Biochemist: How does a binder cover exposed aromatic rings while accommodating the charged side chains around them? That is the problem at this site on a DUF488 family protein from Hyphomicrobiales.

The target is: MIVSLGRDLTAALLAPDDFKALSLRLDASWPAGLSDEDIRSGLSEWGSLEDLSHVWVPVQQLRRLGPQDANWLSRFDAMIERAAQYGWTRKQAAEVRMHIDPFSRK

The starting minibinder is: DDESFRMVDRAYNRVFFLAYDYDDPEVKELTREHARLSRIFMRLRRKYRRGELTEEDVRILRMVLRIARRLLRRLRRVIREIENQ

This is the structural model for those sequences.
């Protein structure tokens, strides 16, 4: 799944049934040629930027964006558990590490 | 350096996403091994960010990268064989 995030921090979950991906995409509202500092400043209230390719995000913040049926929620929770095996969760799985789409950094 | 760590992270994300859809014992075993290496990598990355990376840590990182690349190649081969059945 892909989180499409606007500059106003409005988020939408794209391809919510694709558990092969967990990435952040900055949508067209973001200026072209963003600097590292611009990305860090713009994301500061949505997540905790680790570097220019990764951000730590509250798991419940992502969970609320998806379908709220039991099957999807179970699959989402399983994806987070798998990410924990990779060391991509913290604060007792309250936050998950998301990859920032390289396209967003043109 | 930061760019080297970003390259490794991309490779790990690729394996995580590749293996998710396959319910195959070899895919699961390779994924578990790869996940173990990812946790070691994450520890080394945190040390790097704090300025605490040692020469021994660099040797471990190089070894982790070599093993992870071999696991990725094996995983891609196994997945291709499954898809060709």
């Amino acid at each position: 799944m892909i989180v499409s995030l606007g500059r106003d921090l409005t988020a939408a979950l794209l391809a919510p049934d694709d558990f092969k991906a967990l990435s952040l995409r900055l949508d067209a509202s973001w200026p072209a040629g963003l600097s590292d500092e611009d990305i860090r400043s713009g994301l500061s209230e949505w997540g905790s930027l680790e570097d220019l390719s990764h951000v730590w995000v509250p798991v419940q913040q992502l969970r609320r964006l998806g379908p709220q049926d039991a099957n999807w929620l179970s699959r989402f929770d399983a994806m987070i558990e798998r990410a924990a095996q990779y060391g991509w969760t913290r604060k007792q799985a309250a936050e998950v590490r998301m990859h920032i789409d390289p396209f967003s950094r043109k | 350096d930061d760019e080297s760590f970003r390259m490794v992270d991309r490779a790990y994300n690729r394996v995580f996403f590749l293996a998710y859809d396959y319910d195959d014992p070899e895919v699961k075993e390779l994924t578990r091994e790869h996940a173990r290496l990812s946790r070691i990598f994450m520890r080394l990355r945190r040390k790097y960010r704090r300025g605490e990376l040692t020469e021994e840590d660099v040797r471990i990182l190089r070894m982790v990268l070599r093993i992870a690349r071999r696991l990725l190649r094996r995983l891609r081969r196994v997945i291709r064989e499954i898809e060709n059945q």

Structural biologist: The binder approaches it with its first two helices. Every structure and binding effect we discuss is inferred by computation rather than observed.

Biochemist: Each trial is compared with the baseline, the best design so far. How does binding shift, if at all, with the binder mutation Y12F?

Structural biologist: It is predicted to shift upward, making this the baseline. On helix 1, Tyr12 rests against target Tyr86, whereas Phe12 only grazes Tyr86 and Trp88. The hydroxyl seems dispensable, though the contacts don't clearly explain the gain.

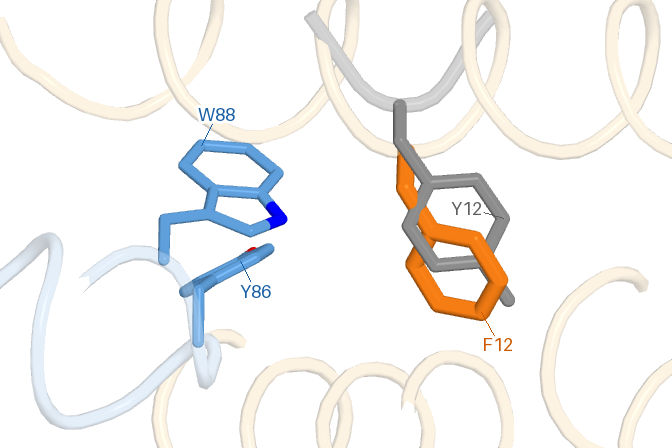
Y12F, with the old side chain gray, the new one orange, and target Tyr86 and Trp88 blue. These views use one predicted model apiece and draw its polar contacts as dashes; the text follows the consensus of the predictions, so the two can differ.

Biochemist: Does binding rise after V15L?

Structural biologist: No, predicted binding falls, so valine stays. Val15 on helix 1 brushes target Tyr86, while leucine finds no lasting contact. The longer side chain may fit this margin less well.

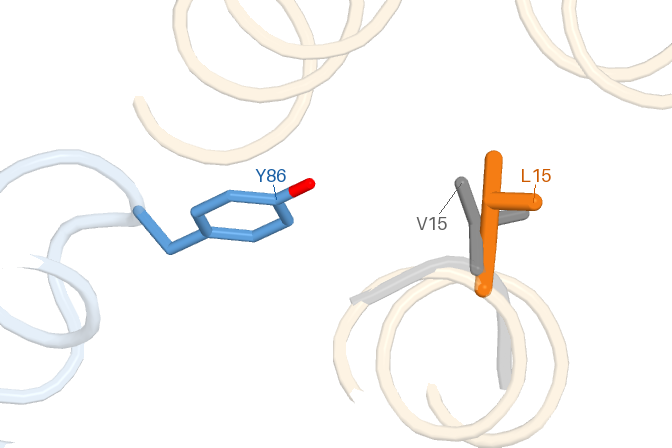
V15L beside target Tyr86.

Biochemist: True or false: F17A would outperform the baseline.

Structural biologist: True in the prediction, and it carries forward. Phe17 on helix 1 touches target Lys20, Ala21 and Leu22; alanine keeps only Lys20. Binder Phe16 and Tyr20 now reach that lysine too, so removing bulk may let neighbors settle closer.

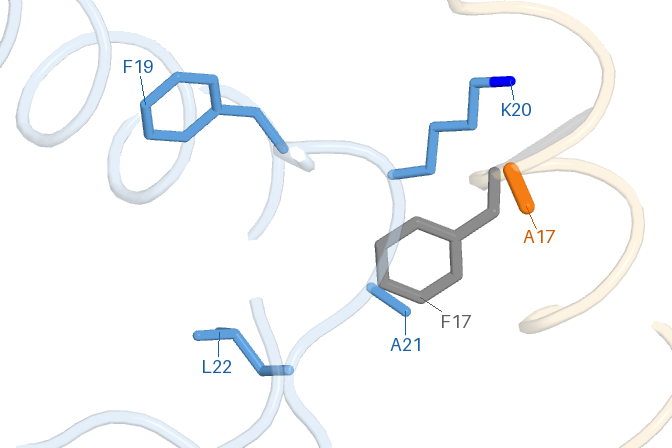
F17A with target Lys20, Ala21 and Leu22.

Biochemist: Any binding benefit from N13Y?

Structural biologist: Yes, a predicted benefit, and it joins the baseline. Asn13 on helix 1 contacts only target Trp88. Tyrosine adds target Leu22, His54 and His99, and hydrogen-bonds to Arg97. A ring with a polar tip plausibly suits this mixed surface.

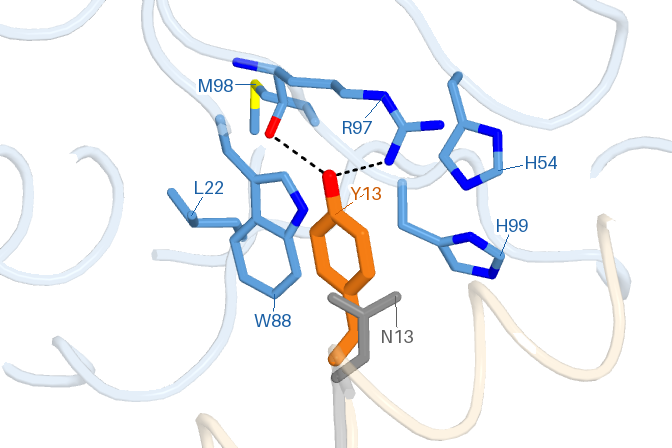
N13Y among target Leu22, His54, Trp88, Arg97 and His99.

Biochemist: Is binding diminished with S38Y?

Structural biologist: Yes, greatly, in the model, so serine stays. Ser38 on helix 2 hydrogen-bonds to the backbone of target Tyr86. Tyrosine bonds to Trp88 and Arg97 instead, while binder Phe12 loses its packing against the target's rings. The bulk probably disrupts a close fit.

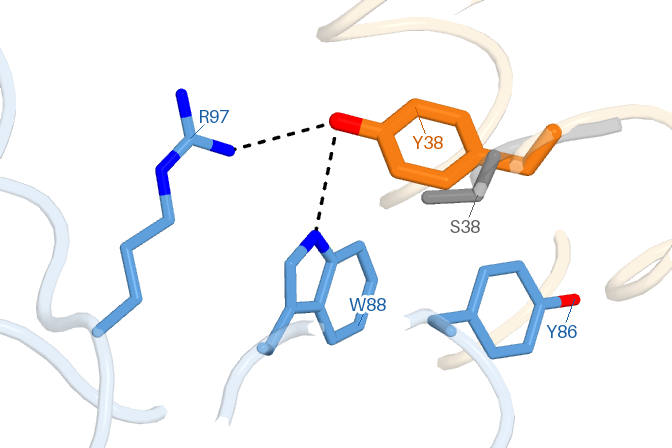
S38Y with target Tyr86, Trp88 and Arg97.

Biochemist: Is R6K+D9P+F16W+D21P an improvement or a regression?

Structural biologist: A large predicted regression, and it is dropped. No reliable bound arrangement emerges, so the new contacts are unknown. In the baseline, Asp9 and Asp21 form salt bridges with target Arg97 and Lys20. Prolines remove those charges and may distort helix 1, but no single mutation can be blamed.

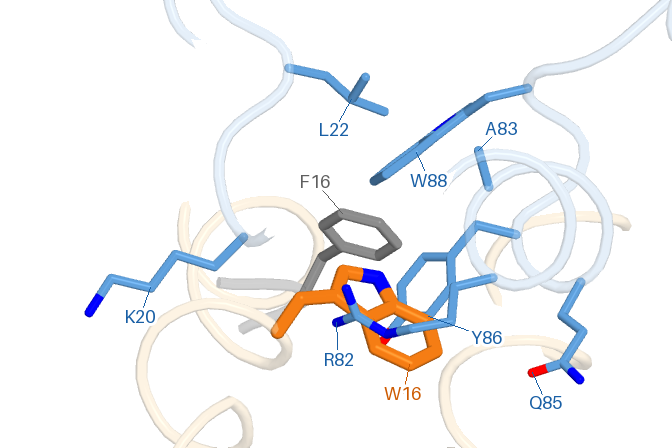
F16W from this variant, laid onto the earlier design's pose, near target Arg82, Tyr86 and Trp88.

Biochemist: How does binding shift with F16W alone?

Structural biologist: Predicted binding hardly shifts, so Phe16 stays. Both rings reach from helix 1 to target Leu22, Arg82, Ala83, Tyr86 and Trp88. Tryptophan gains Met79 but gives up Lys20 and a hydrogen bond to Arg82, apparently an even trade.

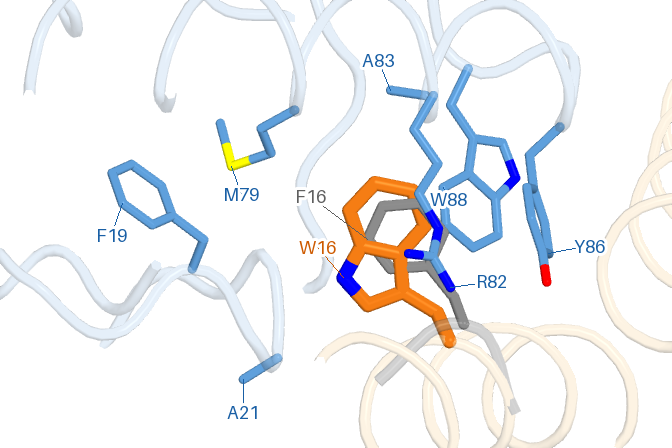
F16W with target Met79, Arg82, Tyr86 and Trp88.

Biochemist: Does binding rise after R10E?

Structural biologist: No, it stays about flat in the model, and Arg10 remains. Either side chain lies against target His99, suggesting that charge matters little at this helix 1 position.

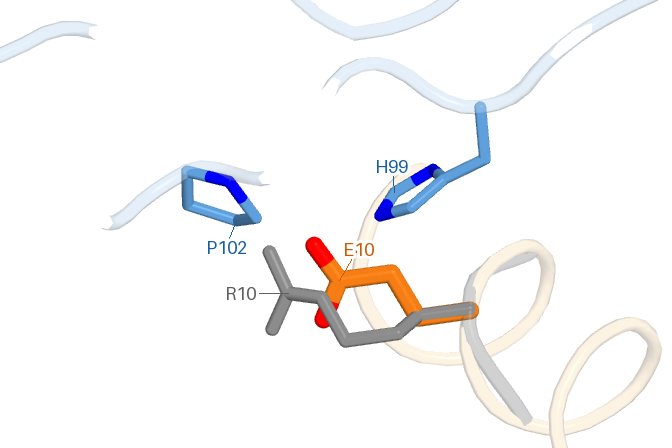
R10E beside target His99 and Pro102.

Biochemist: True or false: H34Y would outperform the baseline.

Structural biologist: False; it is predicted to underperform badly and is dropped. His34 on helix 2 hydrogen-bonds to target Tyr86. Tyrosine holds no stable contact, and binder Phe12 and Tyr13 lose packing, so the larger ring may unsettle its surroundings.

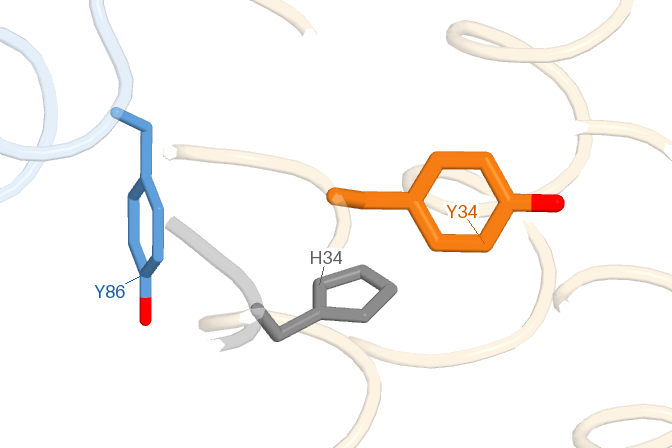
H34Y beside target Tyr86.

Biochemist: Any benefit from R10Q+F16L+A35E+R49P?

Structural biologist: None. It is a severe predicted liability, with no trustworthy placement on the target, so the baseline stands. The set removes Phe16's ring, adds charge where Ala35 meets target Gln85 and Tyr86, and puts proline in helix 2. Any of these could contribute.

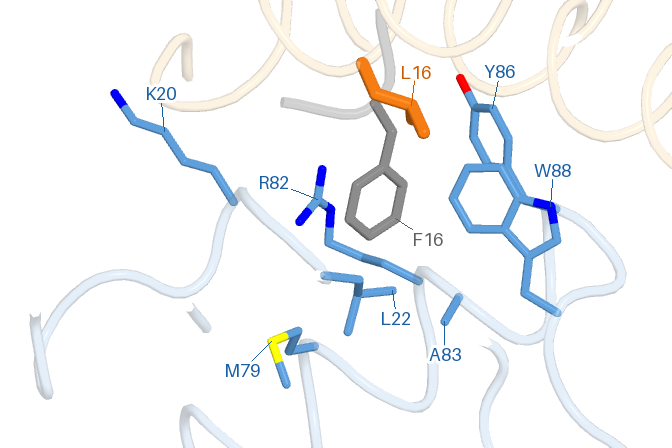
F16L from this variant, laid onto the earlier design's pose, near target Leu22, Tyr86 and Trp88.

Biochemist: Is binding diminished with M42E?

Structural biologist: Yes, predicted binding drops sharply, so Met42 stays. From helix 2, methionine lies against target Trp88 and Arg97. Glutamate adds a hydrogen bond to the first and a salt bridge to the second, but these may not repay the cost of stripping water from its charge.

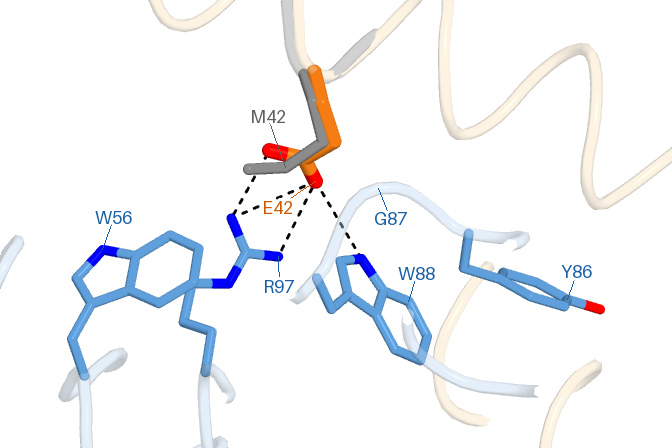
M42E with target Trp56, Trp88 and Arg97.

Biochemist: Is Y20S an improvement or a regression?

Structural biologist: Neither; it is computed to be on par and isn't adopted. Binder Tyr20 on helix 1 touches target Phe19, Lys20 and Arg82, while serine keeps only Lys20. The ring's extra contacts appear to add little.

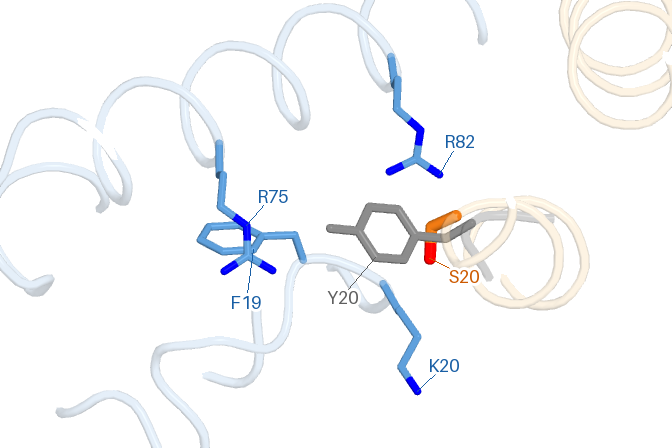
Y20S with target Phe19, Lys20 and Arg82.

Biochemist: How does binding shift with M42S?

Structural biologist: Far downward in the prediction, so methionine again stays. Serine scarcely reaches target Trp88 and Arg97, and binder Phe12 and His34 lose contacts with target Tyr86. Together with glutamate, this suggests a need for a long, nonpolar side chain.

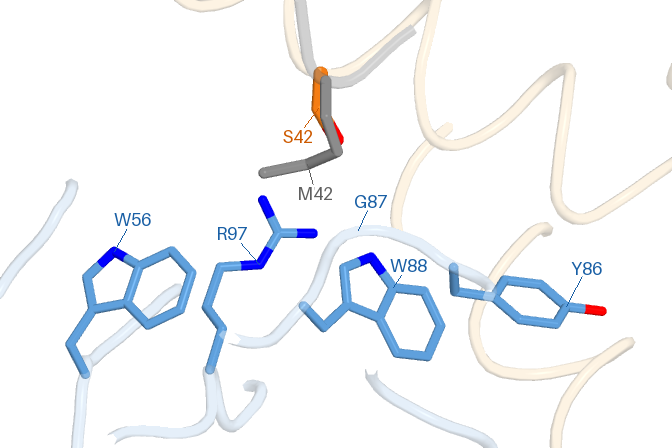
M42S with target Tyr86, Trp88 and Arg97.

Biochemist: Does binding rise after T31D?

Structural biologist: Yes, it is predicted to rise, giving a new baseline. Thr31 on helix 2 only skims target Tyr86. Aspartate packs against it, hydrogen-bonds to it and forms a salt bridge with target Arg82. That pairing seems to outweigh the losses, including binder His34's hydrogen bond.

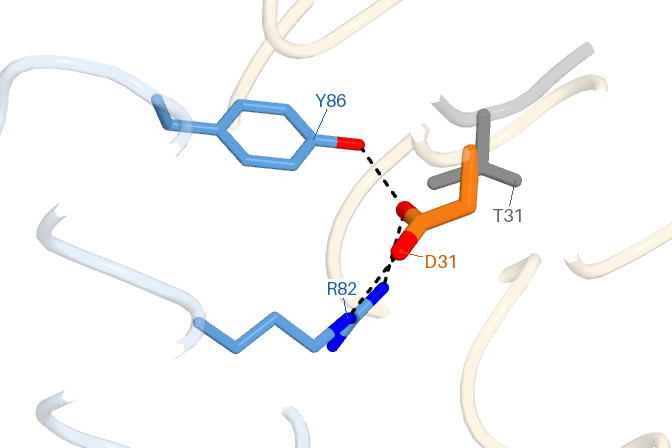
T31D with target Arg82 and Tyr86.

Biochemist: True or false: R49Q would outperform the baseline.

Structural biologist: False, the two roughly tie in the model, so the baseline holds. Arg49 on helix 2 touches target Glu50 and hydrogen-bonds to its backbone, whereas glutamine makes only glancing contact. That bond appears expendable.

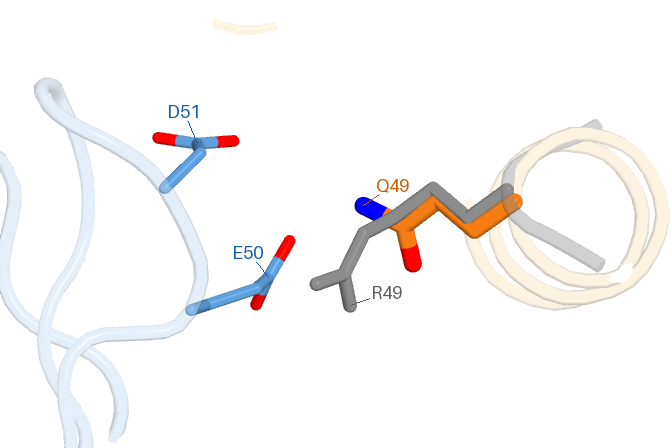
R49Q near target Glu50 and Asp51.

Biochemist: Any binding benefit from Y20G?

Structural biologist: No appreciable benefit or harm is predicted, so binder Tyr20 stays. Tyrosine rests against target Phe19 and Lys20, while glycine loses both and only brushes Arg82. As with serine, this suggests that the ring contributes little.

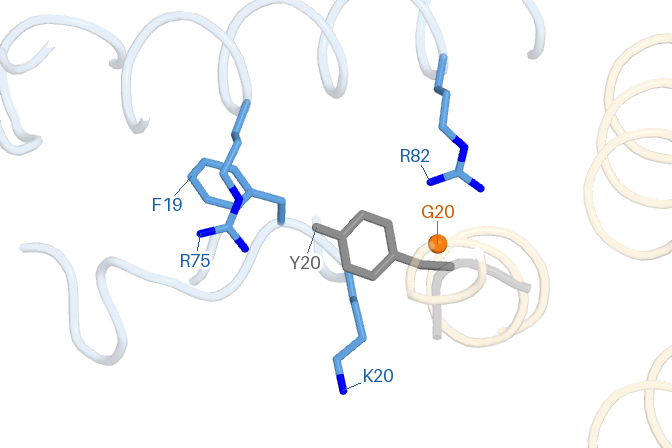
Y20G with target Phe19, Lys20 and Arg82.

Biochemist: Is binding diminished with F12I+A17R+H34M+R49Q?

Structural biologist: No, predicted binding is enhanced, and all four are kept. Ile12 contacts target Tyr86 as well as Trp88, and Arg17 meets target Ala21 where alanine met Lys20. Met34 and Gln49 preserve packing against target Tyr86 and Glu50, respectively. Better nonpolar coverage of the rings may help, but no mutation earns the credit alone.

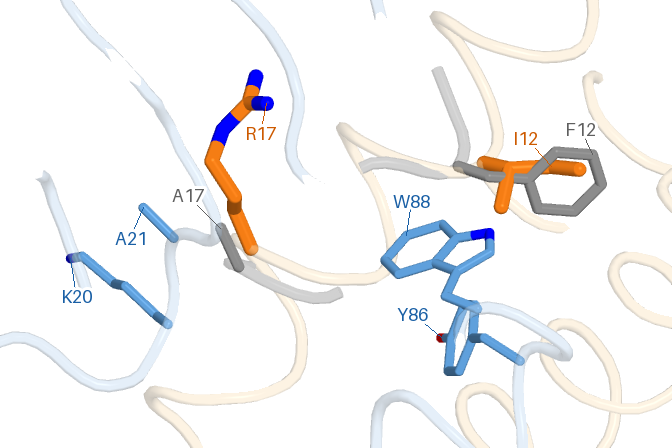
F12I and A17R with target Lys20, Ala21, Tyr86 and Trp88.

Biochemist: Which design is best overall?

Structural biologist: That last one, with a confidently modelled interface and predicted binding far better than the start's. Relative to the start, it carries Y12I+N13Y+F17R+T31D+H34M+R49Q.

Its sequence is: DDESFRMVDRAIYRVFRLAYDYDDPEVKELDREMARLSRIFMRLRRKYQRGELTEEDVRILRMVLRIARRLLRRLRRVIREIENQ

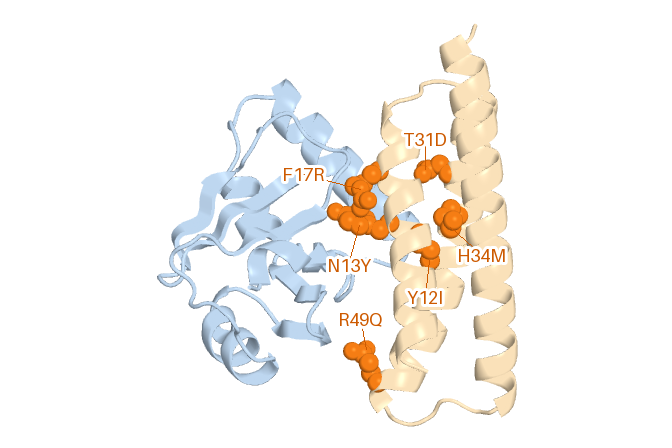
The final complex, with the target pale blue, the binder pale orange and side chains that differ from the start as orange spheres.

Biochemist: So what does this target want from a binder?

Structural biologist: The predictions favor close, largely nonpolar coverage of target Tyr86 and Trp88. On the binder, that means a hydrophobic residue at 12, tyrosine at 13, an aromatic ring at 16, methionine at 42 and a small serine at 38. Position 34 accommodates histidine or methionine.

Around that core, they favor binder Asp31 opposite target Arg82. Binder Asp9, Asp21 and Arg45 also form salt bridges, though none is tested alone. Positions 10, 20 and 49 appear more forgiving. The predictions argue against tyrosine at 34 or 38, glutamate or serine at 42, leucine at 15 and phenylalanine at 17, and less directly against prolines within the helices.